Student: The target is a DUF4440 domain-containing protein from Cytophagales: MPTTATSIRDEIRRANDTFEASFARGDSAAIARLYTDGGVVLPTGMEPIQGTAGIQAFWQGAMEMGIKQVKLKTREVEELEDTAIELGNYTLFAGNGQQIDQGKYMVVWKEQGGHWKLHQDIWNTNIPAAS
The starting nanobody, numbered sequentially along its chain, is: QVQLVESGGGLVQAGGSLRLSCAASGSISYLNAMGWYRQAPGKQRELVAAISSYNATDYADSVKGRFTISRDNAKNTVYLQMNSLKPGDTAVYYCNLKNLTPSGMEEYWGQGTQVTVSS

This is the structural model for those sequences.
């Protein structure tokens, strides 16, 4: 029975639920633990950030700038043996519940220690820049 | 380093308007937020309004509908249009910048500009 594709989408949803909940309570350490040991985030306008300490510091900084809630919506998941590629949309909210950003992301997922974790994480806004 | 230069404060009658400007120079991250805080004598500094580099805004309840924040990203300048001013708006207004960097958030403050609203 080819259960891994359905199981992986469910596991990614559970990990994204944990990401959302950890973000809502301001727990940057919990967010960093959702990434693999060599995990990488790829924010606009800066060099890639690799590793647990750097990833924790980045998300802590984002919370301190006023981002208080993240919602993640999976669109597609492609499973490639020990790797999964998720395409999705995100929405960011301020502490007053105001939507402050909306965009899309791609995450390469890897299994580590029996758990699917974020390995490479890139996103960018759908909000057009002035030009 | 980042330097913040405020302008536009002064004395105004109740019901009047002022426009504050704050220009930022130096090493400004793509992911940043700029805003205004104010402090009246004997009170704690409080958020007035903030705007992110992606134009998301946040306002204190006490100024909603009266104050408007905007920014010019090309000039790294933020503006606060203050309408229907009340004596309770009297304070020193400080420009604030929050830079998101790989090592976390860095915060910078202007020197402040006095706004005085007479009755």
């Amino acid at each position: 029975m080819p259960t891994t594709a359905t199981s992986i989408r469910d596991e990614i949803r559970r990990a994204n639920d944990t990401f959302e909940a950890s973000f809502a309570r301001g727990d940057s350490a919990a967010i960093a633990r959702l990434y693999t040991d060599g995990g990488v985030v790829l924010p606009t306008g800066m060099e890639p950030i690799q590793g647990t300490a750097g990833i924790q510091a980045f998300w802590q900084g984002a919370m301190e700038m006023g981002i208080k809630q993240v919602k993640l919506k999976t669109r597609e998941v492609e499973e490639l043996e020990d790797t999964a590629i998720e395409l999705g949309n995100y929405t960011l909210f301020a502490g007053n519940g105001q939507q402050i950003d909306q965009g899309k992301y791609m995450v390469v997922w890897k299994e580590q220690g029996g758990h699917w974790k974020l390995h490479q994480d890139i996103w960018n806004t759908n909000i057009p820049a002035a030009s | 380093q980042v330097q913040l230069v405020e302008s536009g404060g002064g004395l105004v009658q109740a019901g009047g308007s002022l426009r504050l400007s704050c220009a930022a120079s130096g090493s400004i991250s793509y992911l940043n937020a700029m805003g205004w805080y104010r402090q009246a004598p004997g009170k704690q500094r409080e958020l007035v309004a903030a705007i992110s580099s992606y134009n998301a805004t946040d306002y204190a309840d006490s100024v909603k509908g009266r104050f408007t924040i905007s920014r010019d990203n090309a000039k790294n300048t933020v503006y606060l249009q203050m309408n229907s001013l009340k004596p309770g708006d009297t304070a020193v207004y400080y420009c604030n910048l929050k830079n998101l960097t790989p090592s976390g958030m860095e915060e910078y403050w202007g020197q402040g500009t006095q706004v005085t609203v007479s009755s």
How does it sit?

Tutor: All structures here are modelled, so every binding effect is a prediction, not a measurement. In CDR3, binder K98, L100 and M105 lie along a target helix carrying F58, G61, A62, E64 and M65, while P102 meets target M46 and I49. CDR2 reaches target N96, Q98, I100 and D101, and Y30 in CDR1 rests on target T44.

Student: Is Y54->R/S103->D favourable or unfavourable for binding?

Tutor: Favourable, as predicted, so this candidate becomes the template for further changes. In CDR2, Y54 lay against target D101, whereas arginine hydrogen-bonds to the backbone of target I127. Position 103 only grazes target A57 either way. The new bond may help, but the changes come together.

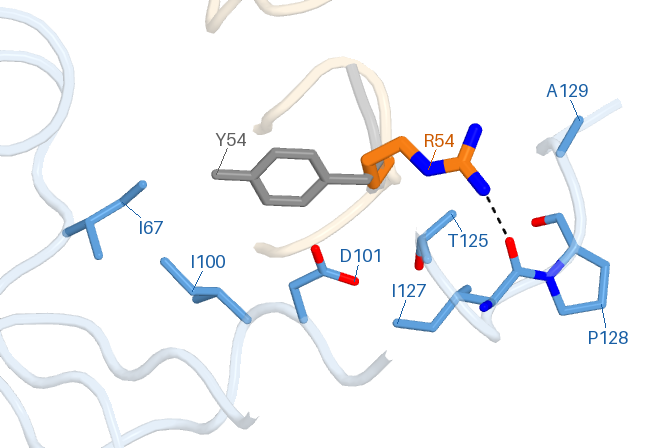
Y54->R near target D101 and I127, with the old side chain gray, the new one orange and target residues blue. These views use one predicted model apiece and draw its polar contacts as dashes; the discussion ignores those that don't recur across predictions.

Student: Is R54->E/L100->S predicted to strengthen or weaken binding?

Tutor: To weaken it greatly. The model finds no reliable placement for this candidate. Glutamate cannot donate arginine's hydrogen bond, and small, polar serine lacks leucine's surface for covering the target helix. Either could be responsible.

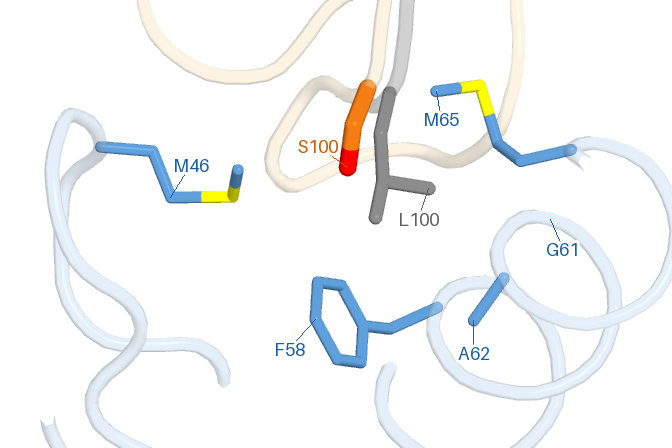
L100->S, laid onto the template's pose, near target M46, F58, G61, A62 and M65.

Student: What is your best estimate for S52->L?

Tutor: Much stronger binding, by this estimate, and it becomes the template. Serine in CDR2 had no lasting contact, while leucine nestles against target M65, G66 and I100, probably filling a hydrophobic gap. Binder L31 also gains target M65, and T57 a backbone hydrogen bond to target N96. Binder L100 shifts from target M65 to M46, and R54 loses its bond.

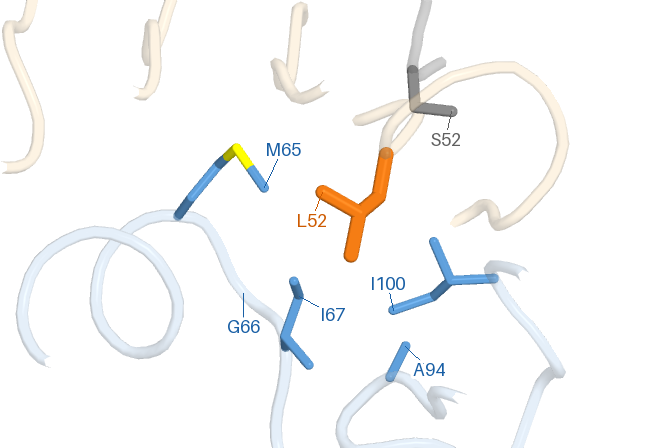
S52->L among target M65, G66, I67, A94 and I100.

Student: Is the D58->E/D103->S version a better binder than the template?

Tutor: No, they are predicted to be on par, so the template stays. Binder D58 only brushed target N96, and glutamate finds no steady partner. Position 103 still skims target A57. There seems little to lose at either site.

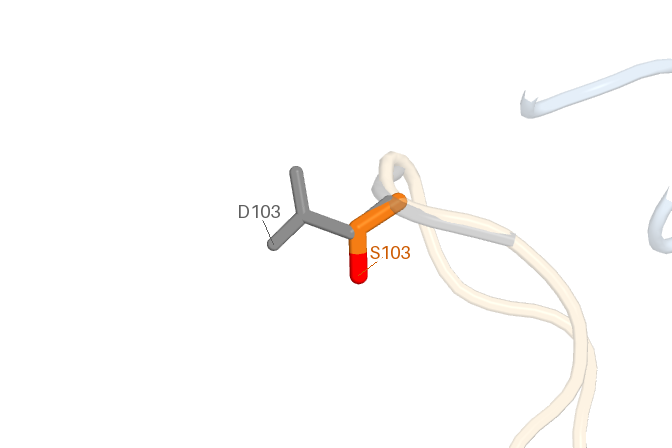
D103->S, with no target residue close enough to draw.

Student: Rate L52->G as a change to binding.

Tutor: Harmful, the model suggests. Without a side chain, position 52 lets go of target M65, G66 and I100, and the contacts that binder L31 and T57 gained with leucine disappear too. Like serine, glycine probably leaves the gap empty.

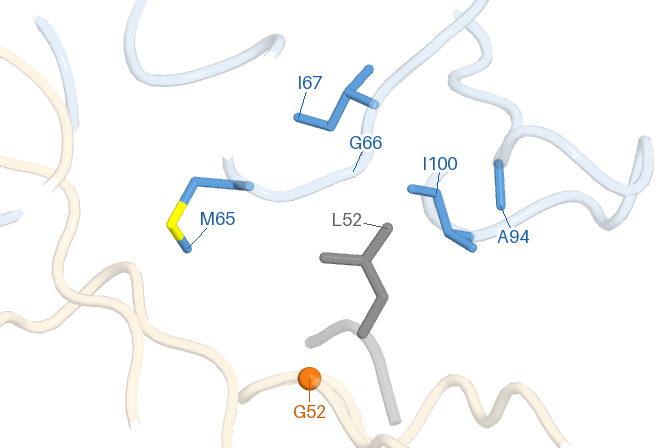
L52->G beside target M65, G66 and I100.

Student: State whether L100->P is favourable or unfavourable.

Tutor: Strongly unfavourable in the prediction. Proline still meets target F58, G61 and A62, trading M46 for M65, and binder T101 even gains a backbone bond to F58. However, binder P102 loses target M46. The contacts hardly explain so large a drop; the ring may constrain CDR3 and fit less snugly.

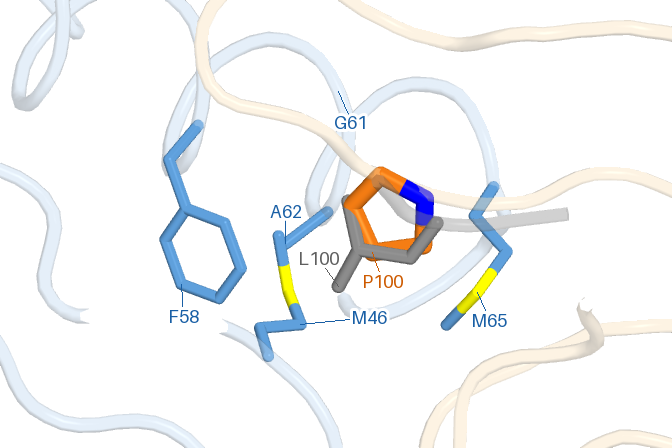
L100->P against target F58, G61, A62 and M65.

Student: Does L100->K strengthen or weaken predicted binding?

Tutor: It weakens it sharply. Lysine lies on the same helix and hydrogen-bonds to target F58's backbone, but binder M105 loses target G61 and E64, and L31 loses M65. One bond probably cannot repay putting a charge on this nonpolar patch.

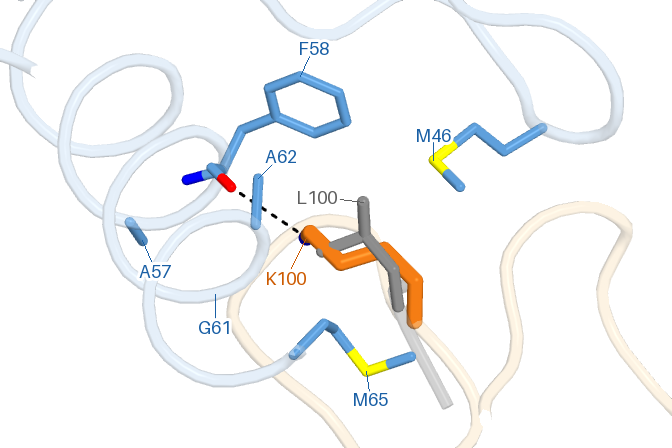
L100->K near target M46, F58, G61, A62 and M65.

Student: Would you estimate that P102->V strengthens, weakens or preserves binding?

Tutor: Preserves it, by this estimate, and the template keeps proline. Valine holds target M46 and I49 and adds E47. Elsewhere, binder N73 gains target A130 and L100 loses M46. Either compact nonpolar side chain seems to suit this loop.

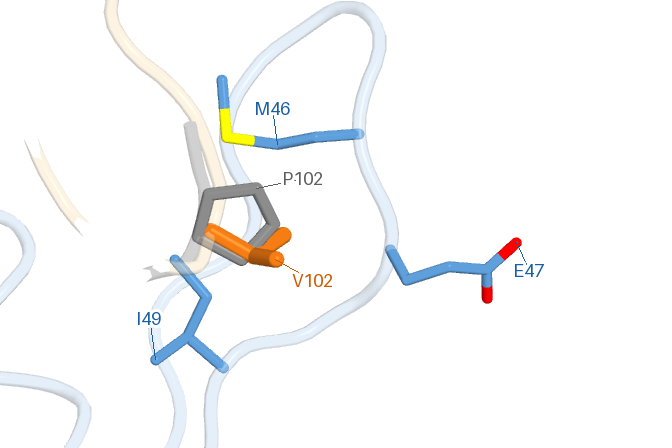
P102->V beside target M46, E47 and I49.

Student: Does L100->D make a better binder than the template?

Tutor: No, a far poorer one is predicted. Aspartate touches target F58, G61 and M65 and bonds to A62's backbone, but M46 is lost, and binder M105 comes off target M65. Both signs of charge fare badly, suggesting that leucine's nonpolar shape is what counts.

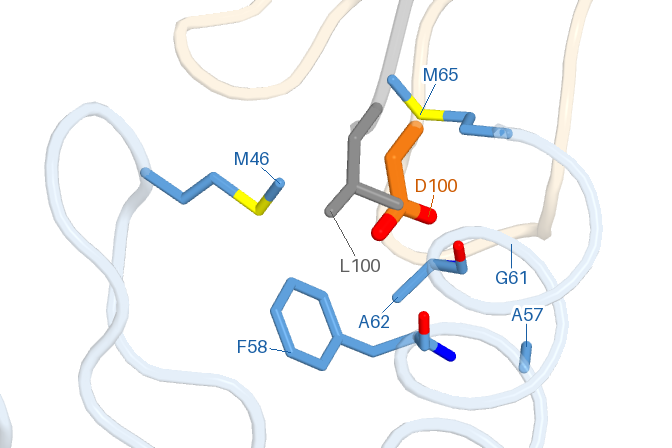
L100->D against target F58, G61, A62 and M65.

Student: How would you rate G104->D?

Tutor: Very harmful, most likely, going by the model. This CDR3 glycine grazed target A57 and G61. Aspartate puts a negative charge near target E64, which binder M105 then stops touching. Repulsion is plausible, as is a need for glycine's smallness or flexibility.

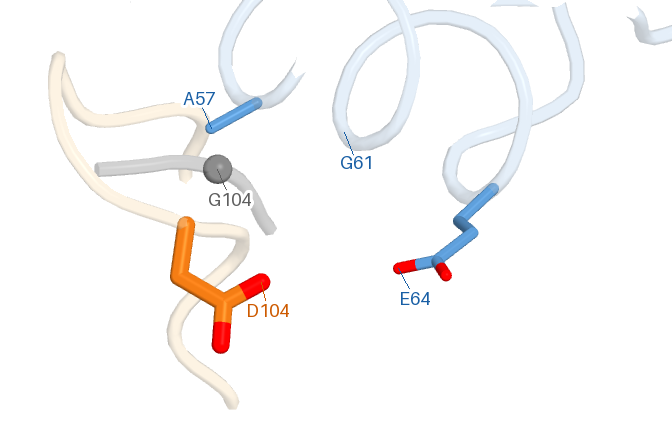
G104->D near target A57, G61 and E64.

Student: Is D103->I favourable or unfavourable?

Tutor: Neither; it looks neutral in the prediction, so aspartate stays. Isoleucine also just brushes target A57. This position seems too peripheral for its chemistry to matter.

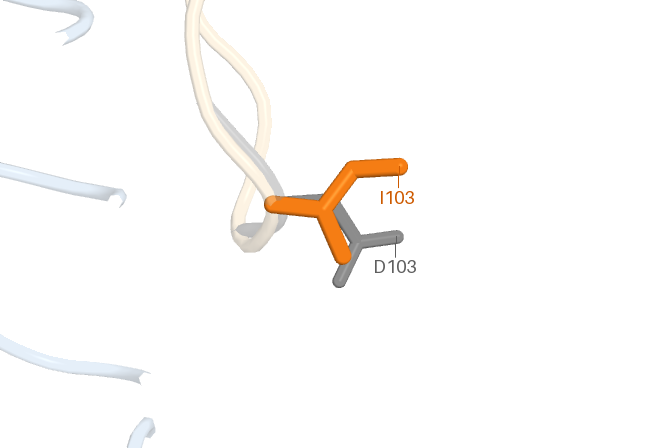
D103->I, with no target residue within drawing range.

Student: Is A33->T predicted to strengthen or weaken binding?

Tutor: To strengthen it, and this candidate becomes the template. Alanine in CDR1 scarcely reached target M65, whereas threonine hydrogen-bonds to its backbone. A small hydroxyl-bearing side chain probably supplies a polar anchor without crowding its neighbours.

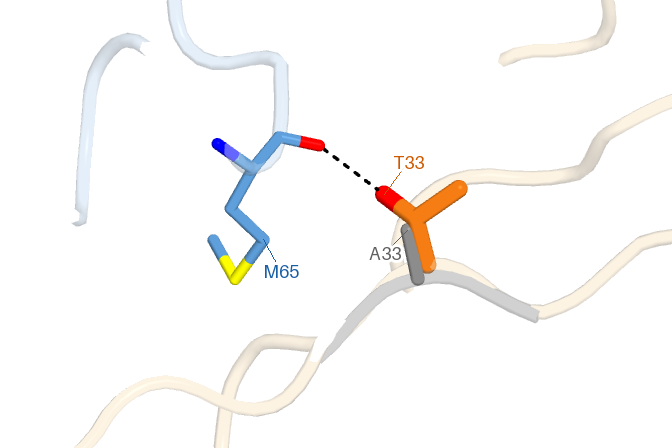
A33->T beside target M65.

Student: What is your estimate for N55->S/M105->A?

Tutor: Much weaker binding, by this estimate. In CDR2, serine loses asparagine's hydrogen bond to target Q99's backbone. In CDR3, alanine keeps target G61 but no longer reaches E64 or M65. Binder Y30 also loses a hydrogen bond that it makes to target T125 in the template. Both side chains get shorter, and their effects cannot be separated.

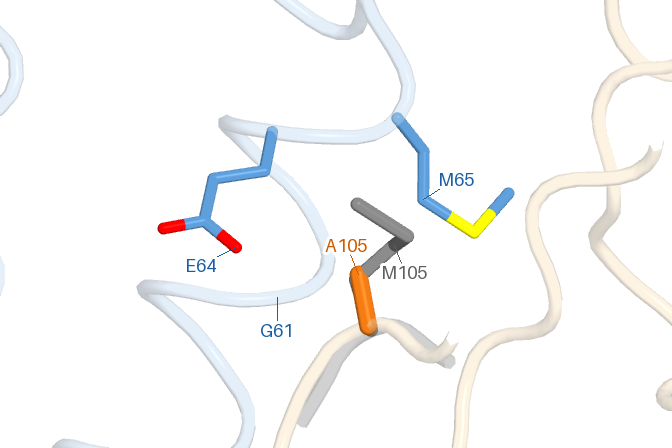
M105->A near target G61, E64 and M65.

Student: Is the R54->Y version a better binder than the template?

Tutor: No, it is predicted to be poorer. Tyrosine rests on target I127, while arginine now only skims I127, P128 and A130, so contacts do not explain the result. Still, this isolated reversal supports arginine's part in the first gain.

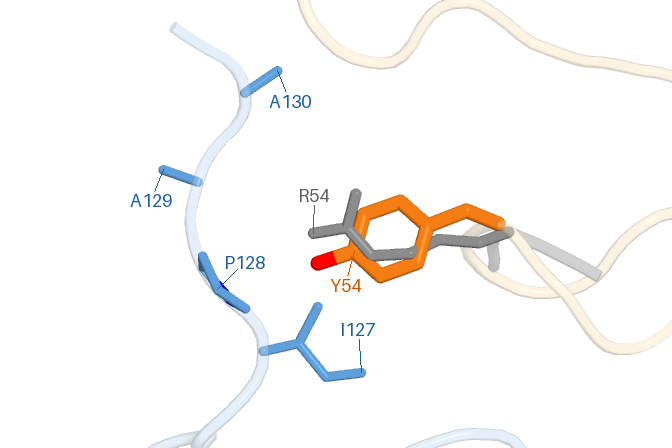
R54->Y beside target I127, P128, A129 and A130.

Student: Rate L100->R for binding.

Tutor: Very harmful, by the prediction. Like lysine, arginine bonds to target F58's backbone. It touches M65 but gives up G61, and binder M105 loses target E64 and M65. Again, a long, charged side chain seems to suit the patch poorly and unsettle its neighbour.

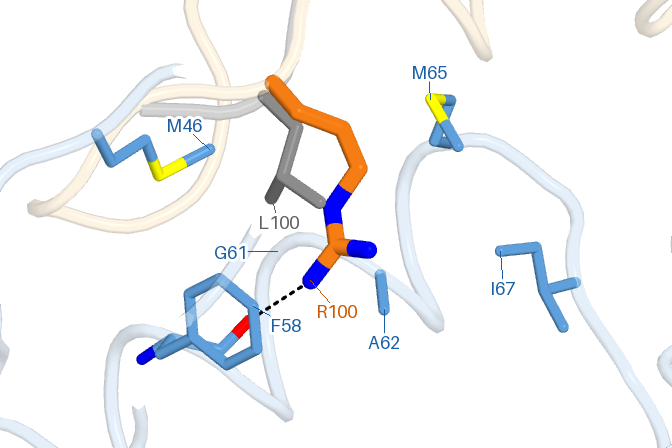
L100->R among target F58, G61, A62 and M65.

Student: State whether Y30->R/G104->M is favourable or unfavourable.

Tutor: Strongly unfavourable, as modelled. Y30 both lay against and hydrogen-bonded to target T125, and neither new side chain finds a steady partner. Binder N55 also loses its bond to target Q99, and M105 loses M65. The result fits a preference for glycine at 104, but losing the tyrosine could equally explain it.

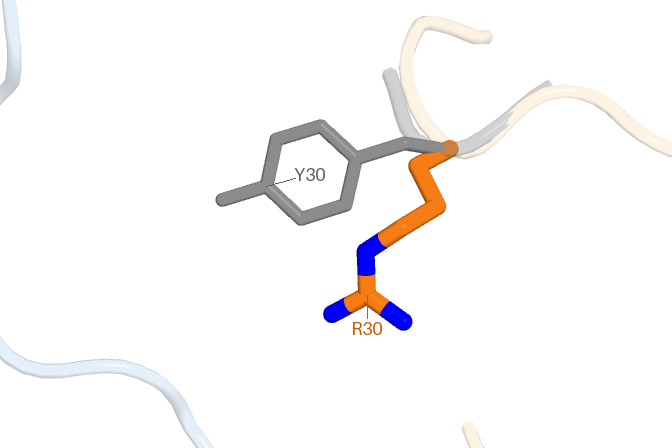
Y30->R, with the old binder laid onto the new pose and no target residue close enough to draw.

Student: Does T33->A/T101->I strengthen or weaken predicted binding?

Tutor: It weakens it. Alanine gives up the hydrogen bond to target M65, while CDR3 position 101 only grazes target M46 and F58 either way. Binder N55, A56 and M105 lose target Q99, Q98 and E64, respectively. The earlier gain from threonine points to position 33, though isoleucine is not tested alone.

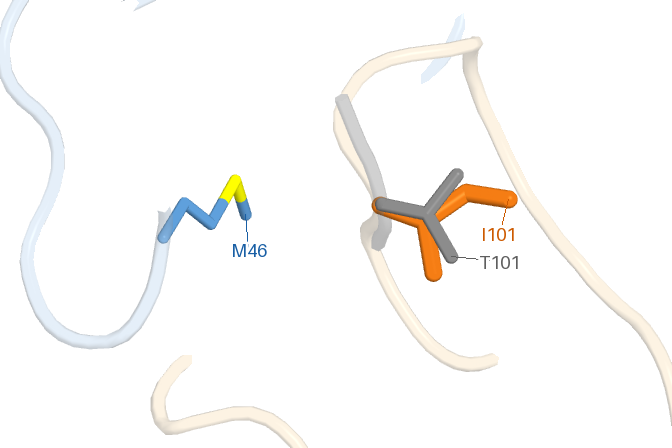
T101->I beside target M46.

Student: Which design is best overall?

Tutor: The one carrying A33->T/S52->L/Y54->R/S103->D, predicted to bind far better than the start, with a confidently modelled interface: QVQLVESGGGLVQAGGSLRLSCAASGSISYLNTMGWYRQAPGKQRELVAAILSRNATDYADSVKGRFTISRDNAKNTVYLQMNSLKPGDTAVYYCNLKNLTPDGMEEYWGQGTQVTVSS

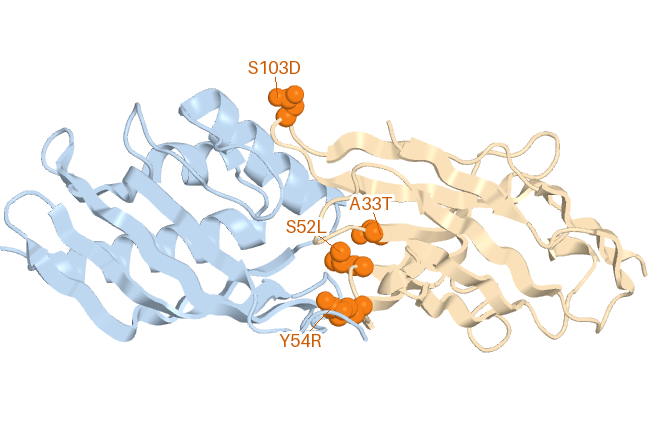
The final complex, with the target pale blue, the binder pale orange and side chains that differ from the start as orange spheres.

Student: So what does this target want from a binder?

Tutor: The predictions favour nonpolar cover on its helix and the adjoining loop. Binder L100 lies on target F58, G61 and A62, L52 on G66 and I100, and L31, K98 and M105 gather around M65. Proline or valine at binder position 102 suits target M46 and I49.

Hydrogen bonds surround this core: binder T33 to target M65's backbone, N55 to Q99's backbone, T57 to N96, and Y30 to T125. The evidence is direct for T33, while Y30, N55 and M105 are changed only in pairs. Arginine is preferred to tyrosine at 54, and 103 is tolerant.

The predictions argue against charge or proline at binder position 100, a tiny residue at 52, and replacing G104, particularly with an acid near target E64. An extra hydrogen bond does not appear to make up for losing a well-fitted leucine.